# Recognizing the Edge of a Cupin Domain: An Antibody Case Study

## The starting design and how it sits

The target is a cupin domain-containing protein from Alphaproteobacteria, a member of a family built around a β-barrel. The binder is an antibody Fv, numbered sequentially along each chain.

Target sequence: MFVALALAAAQTAVPADLDAVVAAPRNHVVLLENDEVRVLQVTVAPGETEAIHEHRWPSVIHIQSWQPAEDVRYAVRNGRMVELSRTALPAGAPPPAIWSPREEPHAITNKGSAPFRLFRVELKRPPR

Starting design: VH: EVKLVESGGDLVKPGGSLKLSCAASGFTFSDHYMSWVRQTPDKRLEWVATITPDGDRKYYPDSVKGRFTISRDNAKNTLYLQMSSLKSEDTAMYYCARGSQINFRTLDYWGQGTTVTVSS VL: DIELTQSPSSLTVTAGEKVTMSCKSSQSLDSADGTIKMLTWYQQKPGQPPKLLIYWASTRYSGVPDRFTGSGSGRDFTLTISSVQAEDLAVYYCQNALTVVLTFGAGTKLELK

Predicted complex (target, then binder):
Amino acid sequence: MFVALALAAAQTAVPADLDAVVAAPRNHVVLLENDEVRVLQVTVAPGETEAIHEHRWPSVIHIQSWQPAEDVRYAVRNGRMVELSRTALPAGAPPPAIWSPREEPHAITNKGSAPFRLFRVELKRPPR
Amino acid sequence: EVKLVESGGDLVKPGGSLKLSCAASGFTFSDHYMSWVRQTPDKRLEWVATITPDGDRKYYPDSVKGRFTISRDNAKNTLYLQMSSLKSEDTAMYYCARGSQINFRTLDYWGQGTTVTVSS
Amino acid sequence: DIELTQSPSSLTVTAGEKVTMSCKSSQSLDSADGTIKMLTWYQQKPGQPPKLLIYWASTRYSGVPDRFTGSGSGRDFTLTISSVQAEDLAVYYCQNALTVVLTFGAGTKLELK
Repeated sequence: MFVALALAAAQTAVPADLDAVVAAPRNHVVLLENDEVRVLQVTVAPGETEAIHEHRWPSVIHIQSWQPAEDVRYAVRNGRMVELSRTALPAGAPPPAIWSPREEPHAITNKGSAPFRLFRVELKRPPR
Repeated sequence: EVKLVESGGDLVKPGGSLKLSCAASGFTFSDHYMSWVRQTPDKRLEWVATITPDGDRKYYPDSVKGRFTISRDNAKNTLYLQMSSLKSEDTAMYYCARGSQINFRTLDYWGQGTTVTVSS
Repeated sequence: DIELTQSPSSLTVTAGEKVTMSCKSSQSLDSADGTIKMLTWYQQKPGQPPKLLIYWASTRYSGVPDRFTGSGSGRDFTLTISSVQAEDLAVYYCQNALTVVLTFGAGTKLELK
């Protein structure tokens, strides 16, 4: 049962557009975009929490700088953002390149003392 | 060659309606965010509306929200601005502008504009 | 909304002189790590639409002469023309490229003596 919904529902209004470059523009800077890909410089400063955003395309991610971080996932319910989960990211750095599927709304908090940085290459064409 | 050609500007009375068009050619229209920006008689630039490539999302400043509607027809390579409840402060040159693929908020090509005058 | 204040409102100079103009933002336009500055400059010559001049505060758009230099970060930005030419007669506008709500400065008008 999702009884914890009441804890999150009162805290966050739903942004009009959850696309990463609209909802969290300081953290998601477009470096290149065409009809096939969108390349983002993603940065979360020490102690910063991103605004809630989603990633509507699968991506190849290149890790530039890894930090201790917390990933909070959300759903939209009755016009409000409701926390679904809260996960500490692994302490050790992941492989330098990873695959990410589409991501439901989330926000990263950088718990470290240096920037959390990655490139995200979003792939706009669906698999066949 | 990139071309953006606005049309439909006219003299209208306060409270009136008008629909502007912008014909696009020379690029893949459906890959770009598109915006309307107006220039008032005092030469200030004021953003009016932005629409996503697929038309799914539309953005407006408070000054026109509820009165103006941006739309696009990607099959016809045409951008539109439906204006209603027009006011004297809506008098301006209206530009159609293309969002850059590097940053859609940077407008890398502008049309020549079409003039809207709202006067009694 | 992000407010942009341009100064001066107008400049009159002799051809060949160096010109500097300012754009100040009510909020920082930096990316989270400060490496990208999301300010855009446009040039508008008399009787013409605006044209893109500089993006990311300092990157010249294709075809823009290297006498145009954008600089600055945070809230404070500068456009410099190292040796003004007659064809540089225009109004120069800065624009917030950080938020989906686009805002422009009031412009700096450049005139030649």

No experiment lies behind this account: every structure and every effect on binding was computed.

The heavy chain covered one side of the site. Arg57 formed a salt bridge with target Asp17, and Tyr59 hydrogen-bonded to the same residue. Arg105 reached the backbone of target Val21, while Gln101 paired backbone to backbone with target Glu33. Asp31 sat against target Asp35, a residue of like charge.

The light chain covered the other side. The backbones of Ser28, Asp30 and Ala32 hydrogen-bonded to target Arg26. Asp33 formed a salt bridge with target Arg117, Ile36 and Met38 packed on target Val29, and Leu98 and Val100 lay over Pro25, Arg26 and Val22 of the target.

## The Val29 strand, the Arg26 loop and the acidic rim

Trial 1 tested heavy-chain I102P/light-chain I36K. The pair ranked worse, and the template stayed as it was. Position 102, in CDR-H3, brushed target Val30 and Leu31 both before and after. In CDR-L1, Ile36 had packed on target Val29, whereas Lys36 held no steady contact. A charged side chain probably suits that apolar valine poorly.

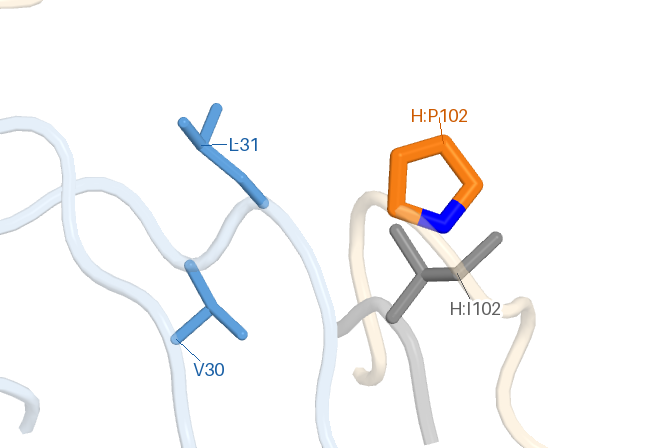
Close-up of heavy-chain I102P near target Val30 and Leu31, with the old side chain gray, the new one orange and the target's residues blue. The close-ups each come from a single predicted structure, whose polar contacts are dashed; some don't hold up in repeat predictions, and the text doesn't count them.

Trial 2 combined heavy-chain D31K/light-chain A32Y. It was predicted to weaken binding greatly, so neither edit was kept. Asp31 of CDR-H1 had packed on target Asp35 despite the like charge; Ala32 of CDR-L1 had paired with the backbone of target Arg26 and touched Asn27 and Thr43. The variant's placement was too uncertain to read new contacts. Tyrosine's bulk may have been hard to fit where alanine had sat, but the edits were not separated.

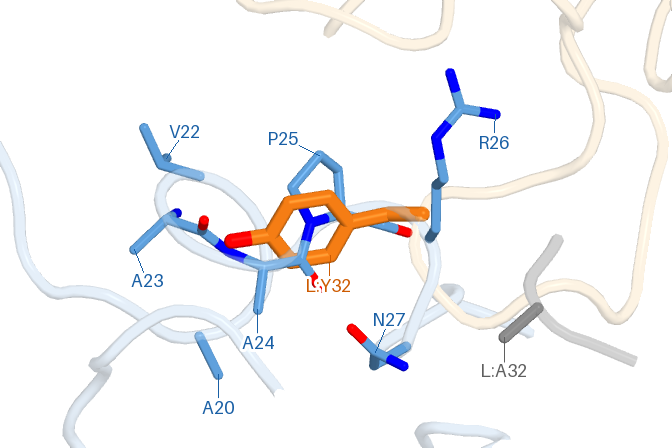
Light-chain A32Y laid onto the earlier design's pose, near target Pro25, Arg26 and Asn27.

Trial 3 paired heavy-chain D31E/heavy-chain Y59T. The predicted effect was strongly negative, and the template was unchanged. Glu31 kept the negative charge facing target Asp35. In CDR-H2, Tyr59 had packed on target Asp17 and hydrogen-bonded to it; threonine is smaller and lacks the aromatic ring, a likely handicap. No reliable pose showed what replaced the old contacts.

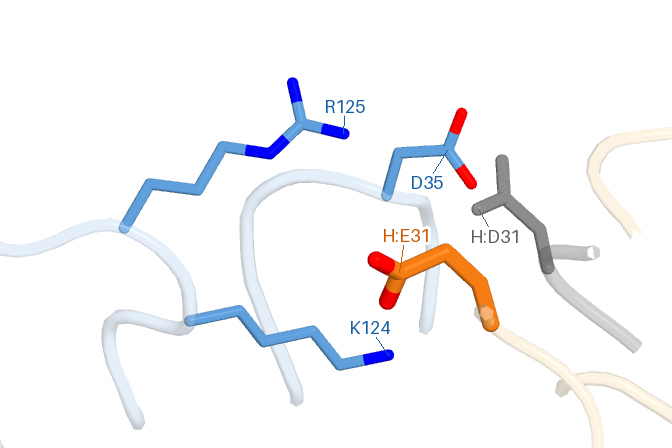
Close-up of heavy-chain D31E near target Asp35, Lys124 and Arg125.

Trial 4 brought together heavy-chain R57G/light-chain D30R. This was expected to be a much weaker binder, and it was set aside. Arg57 had paired its positive charge with target Asp17, though target Arg56, also positive, lay close by. Glycine has no side chain with which to form that salt bridge, a plausible part of the loss. Asp30 had used its backbone to bond target Arg26, so the effect of its new side chain is unclear, all the more because the model was not confident.

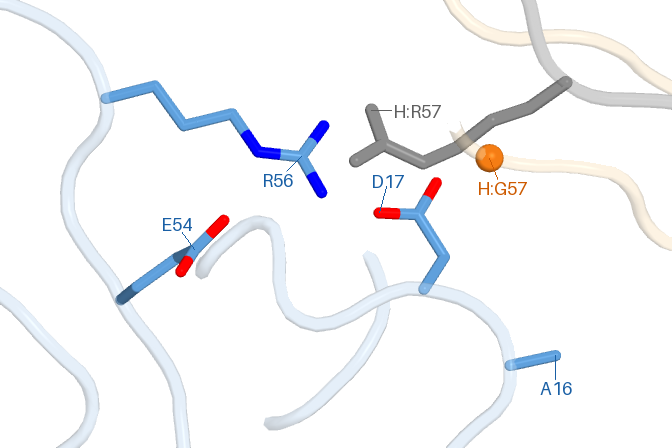
Close-up of heavy-chain R57G near target Asp17, Glu54 and Arg56.

Trial 5 joined heavy-chain D31N/D54S/I102T to light-chain M38L. The set ranked better, and all of its edits were carried into the template. Asn31 still packed on target Asp35, but without a like charge beside it; easing that repulsion is a reasonable, unisolated explanation. Leu38 kept Met38's packing on target Val29. Ser54, like Asp54, had no steady contact, and Thr102 touched target Val30 and Leu31 as lightly as isoleucine had.

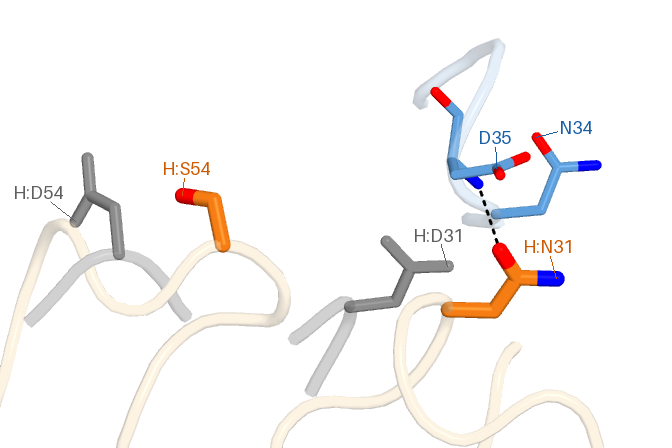
Close-up of heavy-chain D31N/D54S near target Asn34 and Asp35.

## The Glu33–Asp35 edge

Trial 6 introduced heavy-chain P53L/light-chain S31D. It was predicted to strengthen binding, and both edits joined the template. Pro53 of CDR-H2 had made no steady contact; Leu53 packed on target Glu33, Asn34 and Asp35, perhaps adding useful buried surface. Light-chain position 31 stayed at the margin, near target Arg26 and Val29. Elsewhere, heavy-chain Tyr33 gained a hydrogen bond to target Glu33 and Asp56 a salt bridge with target Arg56, while Asn31 and Gln101 lost some packing.

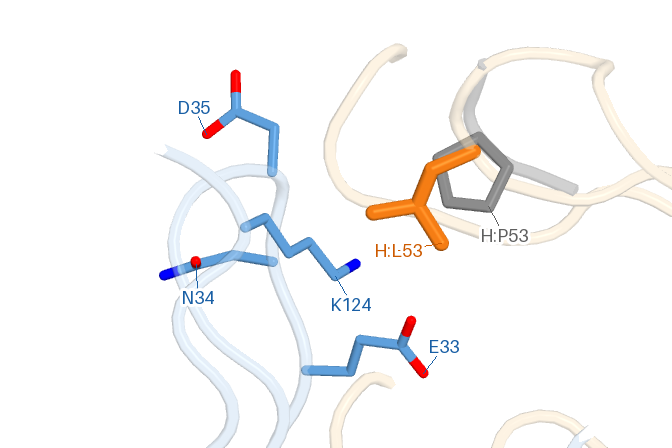
Close-up of heavy-chain P53L near target Glu33, Asn34, Asp35 and Lys124.

Trial 7 changed one residue, heavy-chain Y33N. Its predicted effect was positive, and Asn33 entered the template. The contacts do not explain this. Tyr33 had packed on target Glu33 and hydrogen-bonded to it, yet Asn33 only grazed that residue. Because the edit stood alone, the predicted gain belongs to it, but its cause remains open.

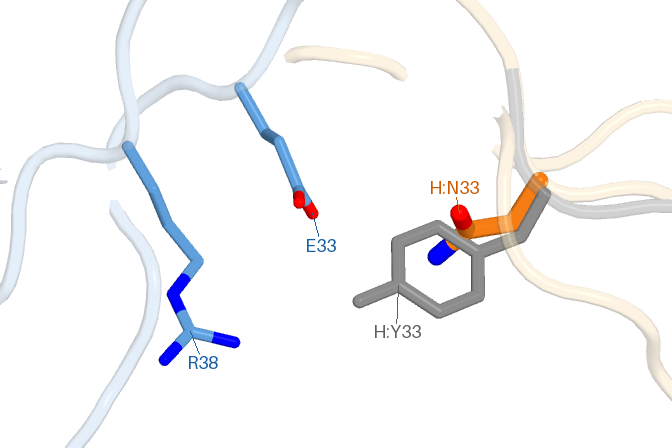
Close-up of heavy-chain Y33N near target Glu33 and Arg38.

Trial 8 paired heavy-chain N31S/light-chain W56Y. It ranked level with the template, which was left alone. By now the Asn31 side chain packed on target Asn34 and bonded the backbone of Asp35. Ser31 kept the packing and hydrogen-bonded to Asp35, so a small polar group seems adequate here. In CDR-L2, Trp56 had packed on target Leu31; Tyr56 made only slight contact with Val29 and Val30. Heavy-chain Phe104 gained packing on Val29, while Gln101 lost its side-chain bond to Glu33's backbone.

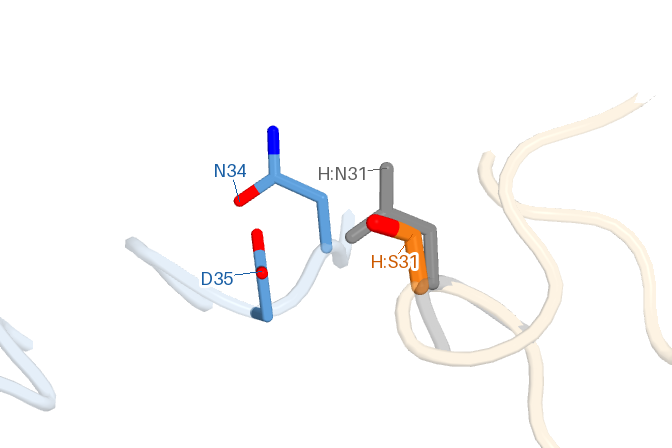
Close-up of heavy-chain N31S near target Asn34 and Asp35.

## Around Thr43, Arg117 and Arg56

Trial 9 combined heavy-chain L53F/light-chain D33L. The result was expected to be a weaker binder, and the template stood. Phe53 packed on target Asp35 and Lys124 but gave up Glu33 and Asn34. Light-chain Leu33 spread over target Thr43, Ala45, Pro115 and Arg117, yet it could not keep Asp33's salt bridge with Arg117. Losing that charge pair may have outweighed the wider packing, although Phe53 may share the blame.

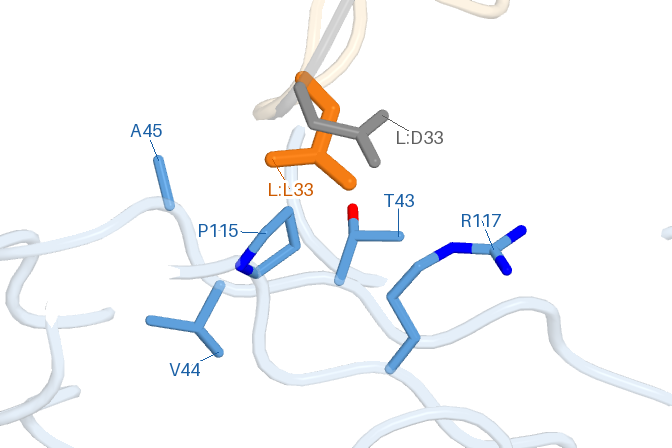
Close-up of light-chain D33L near target Thr43, Ala45, Pro115 and Arg117.

Trial 10 grouped heavy-chain D56G with light-chain L29G/D33E/T35S. The group ranked worse and was not adopted. Glu33 of the light chain preserved the salt bridge with target Arg117 and also packed on Pro115. Gly56, however, could not replace Asp56's salt bridge with target Arg56, which may account for part of the deficit. Positions 29 and 35 had made only marginal contact, with Arg26 and Arg117 respectively.

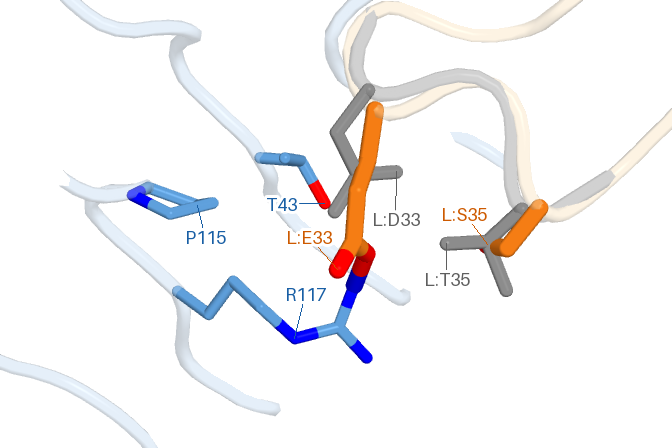
Close-up of light-chain D33E/T35S near target Thr43, Pro115 and Arg117.

## The Asp17–Val21 side

Trial 11 put heavy-chain Y59L/R105G together with light-chain L29E/I36L. Binding was predicted to weaken greatly, and nothing was carried forward. Leu59 lost the hydrogen bond to target Asp17 and most of its contact there; Gly105 lost the bond to Val21's backbone. Neither replacement has a polar side chain, which probably hurt. Light-chain Leu36 still packed on target Val29 and added Gln41. Arg57 gained a salt bridge with target Asp19, but Asp56 lost its own with Arg56.

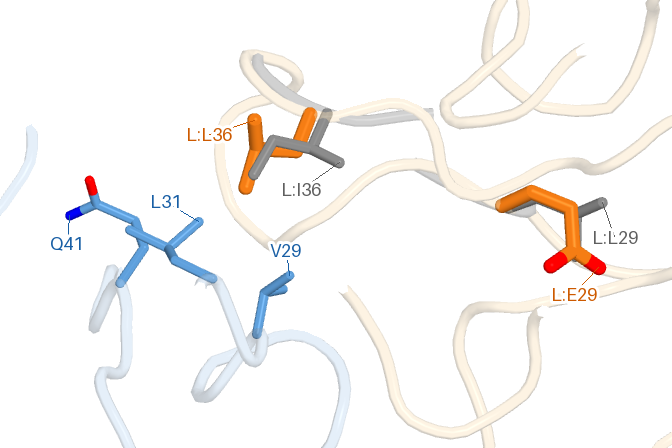
Close-up of light-chain I36L/L29E near target Val29, Leu31 and Gln41.

Trial 12 tested heavy-chain R105A/light-chain L38H. It ranked far worse, leaving the template intact. Alanine cannot supply the side-chain hydrogen bond that Arg105 made to target Val21's backbone, a likely cost. His38 still packed on target Val29, but it is more polar than leucine. Phe104 also lost packing on Val30, and light-chain Trp56 lost its contact with Leu31.

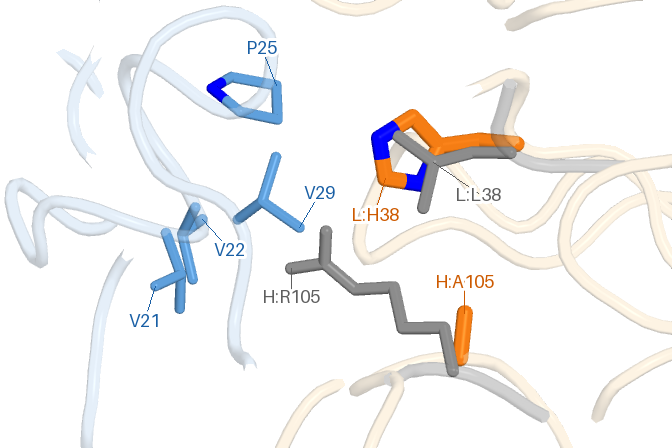
Close-up of light-chain L38H/heavy-chain R105A near target Val21, Val22 and Val29.

Trial 13 made only heavy-chain Q101S. The predicted effect was neutral, and Gln101 was retained. The backbone pairing with target Glu33 survived, while glutamine's extra side-chain bond to Glu33's backbone disappeared. That side chain therefore seems to add little by itself.

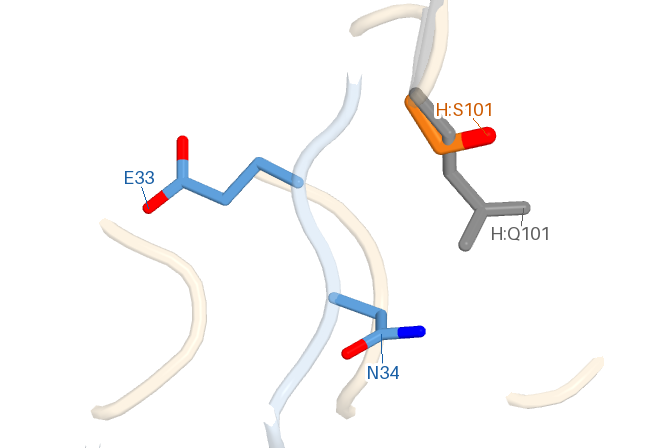
Close-up of heavy-chain Q101S near target Glu33 and Asn34.

Trial 14 assembled heavy-chain L53R/Y59M and light-chain L38V/V100L. It was expected to be a far weaker binder, and the template held. Leu53 had packed along target Glu33 to Asp35, and Tyr59 had bonded Asp17; methionine lacks the hydroxyl, a probable disadvantage. Leu38 and Val100 had covered target Val29 and Val22. With no dependable pose, the contributions cannot be divided.

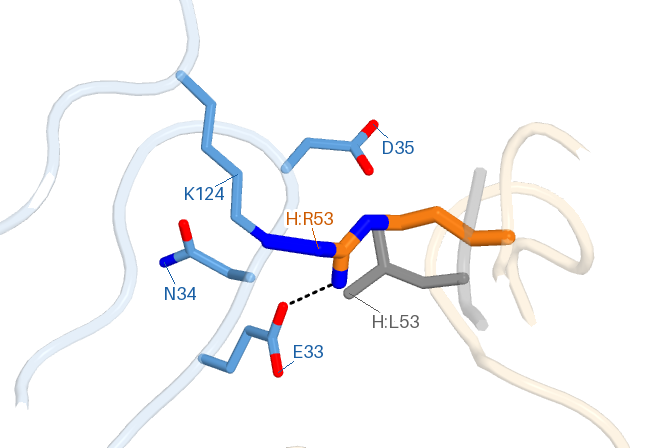
Close-up of heavy-chain L53R near target Glu33, Asn34, Asp35 and Lys124.

Trial 15 combined heavy-chain Y59F/R105S. The predicted effect was negative, so the template did not change. Phe59 kept its packing on target Val22 but lost both packing on and hydrogen bonding to Asp17. Its missing hydroxyl is a likely reason. Ser105, shorter than arginine, made no steady contact, and a new Arg57 salt bridge with Asp19 did not compensate.

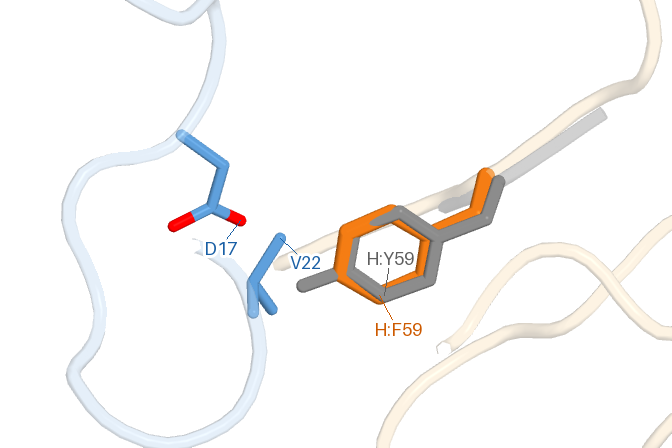
Close-up of heavy-chain Y59F near target Asp17 and Val22.

## Across both chains

Trial 16 linked heavy-chain T102I/F104R to light-chain A32G/D33A. The combination ranked worse and was dropped. Arg104 exchanged packing on target Val21 and Val30 for a salt bridge with Glu33, but lay near like-charged Arg38. Ala33 lost the salt bridge with Arg117, a plausible cost. Gly32 kept its backbone pairing with Arg26, and Ile102 remained peripheral.

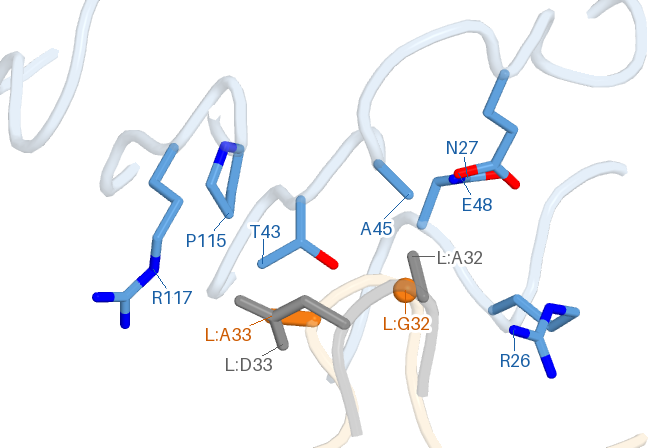
Close-up of light-chain A32G/D33A near target Arg26, Thr43 and Arg117.

Trial 17 joined heavy-chain S30A/R57K to light-chain A32T/L98Y. It was predicted to weaken binding greatly, and the template was kept. Lys57 preserved the positive charge opposite target Asp17. Ala32 had paired with Arg26, Leu98 had packed on Pro25 and Arg26, and Ser30 had merely skimmed Asp35. The variant could not be placed with confidence, so the contacts leave the drop unexplained.

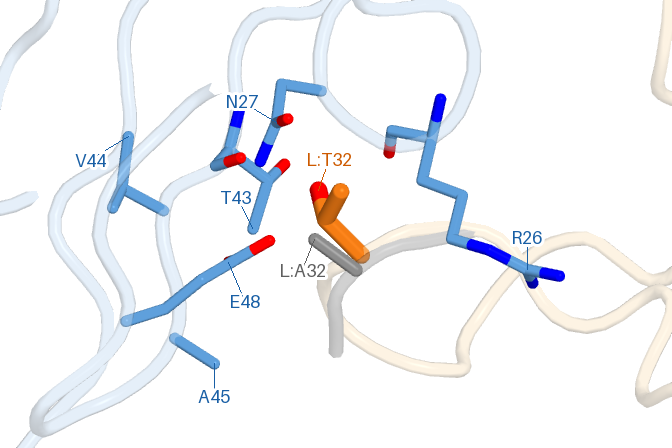
Light-chain A32T laid onto the earlier design's pose, near target Arg26, Thr43 and Glu48.

## The resulting interface

The overall best was the template from trial 7, carrying heavy-chain D31N/Y33N/P53L/D54S/I102T and light-chain S31D/M38L. It ranked far better than the starting design, with a confidently predicted interface.

Final design: VH: EVKLVESGGDLVKPGGSLKLSCAASGFTFSNHNMSWVRQTPDKRLEWVATITLSGDRKYYPDSVKGRFTISRDNAKNTLYLQMSSLKSEDTAMYYCARGSQTNFRTLDYWGQGTTVTVSS VL: DIELTQSPSSLTVTAGEKVTMSCKSSQSLDDADGTIKLLTWYQQKPGQPPKLLIYWASTRYSGVPDRFTGSGSGRDFTLTISSVQAEDLAVYYCQNALTVVLTFGAGTKLELK

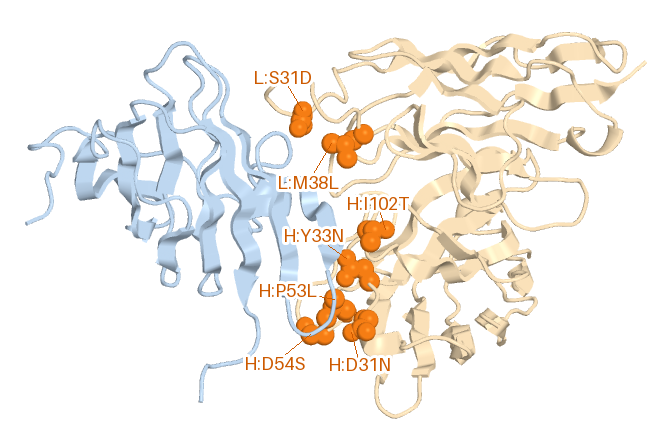
The whole final complex, with the target pale blue, the binder pale orange and the side chains that differ from the start shown as orange spheres.

## What this target wants from a binder

The predictions favor charge pairs at the edges: heavy-chain Arg57 with target Asp17, heavy-chain Asp56 with Arg56, and light-chain Asp33 with Arg117. Every trial altering these residues ranked worse, but always with other edits. Glutamate at light-chain 33 kept its salt bridge, so that trial does not count clearly against it.

Heavy-chain Tyr59 and Arg105 look like positions to preserve. Tyr59 offers a ring and a hydroxyl, and Arg105 a long polar side chain; no substitute tried fared well, though none was tested alone. At heavy-chain 31, a small, uncharged polar residue is favored beside Asp35, with asparagine and serine about equal.

Apolar side chains suit heavy-chain 53 and 104 and light-chain 36, 38, 98 and 100, which cover the target's valines, Leu31, Pro25 and the edge from Glu33 to Asp35. Leucine is the best-supported choice at heavy-chain 53. Light-chain Ala32 is best left small, with its backbone pairing to Arg26 intact.

The predictions advise against adding acid beside Asp35, placing charge over Val29, or removing the side chains that reach Asp17 and Val21. Two single edits urge caution about counting contacts: Y33N gained while losing them, and Q101S lost a hydrogen bond at no predicted cost.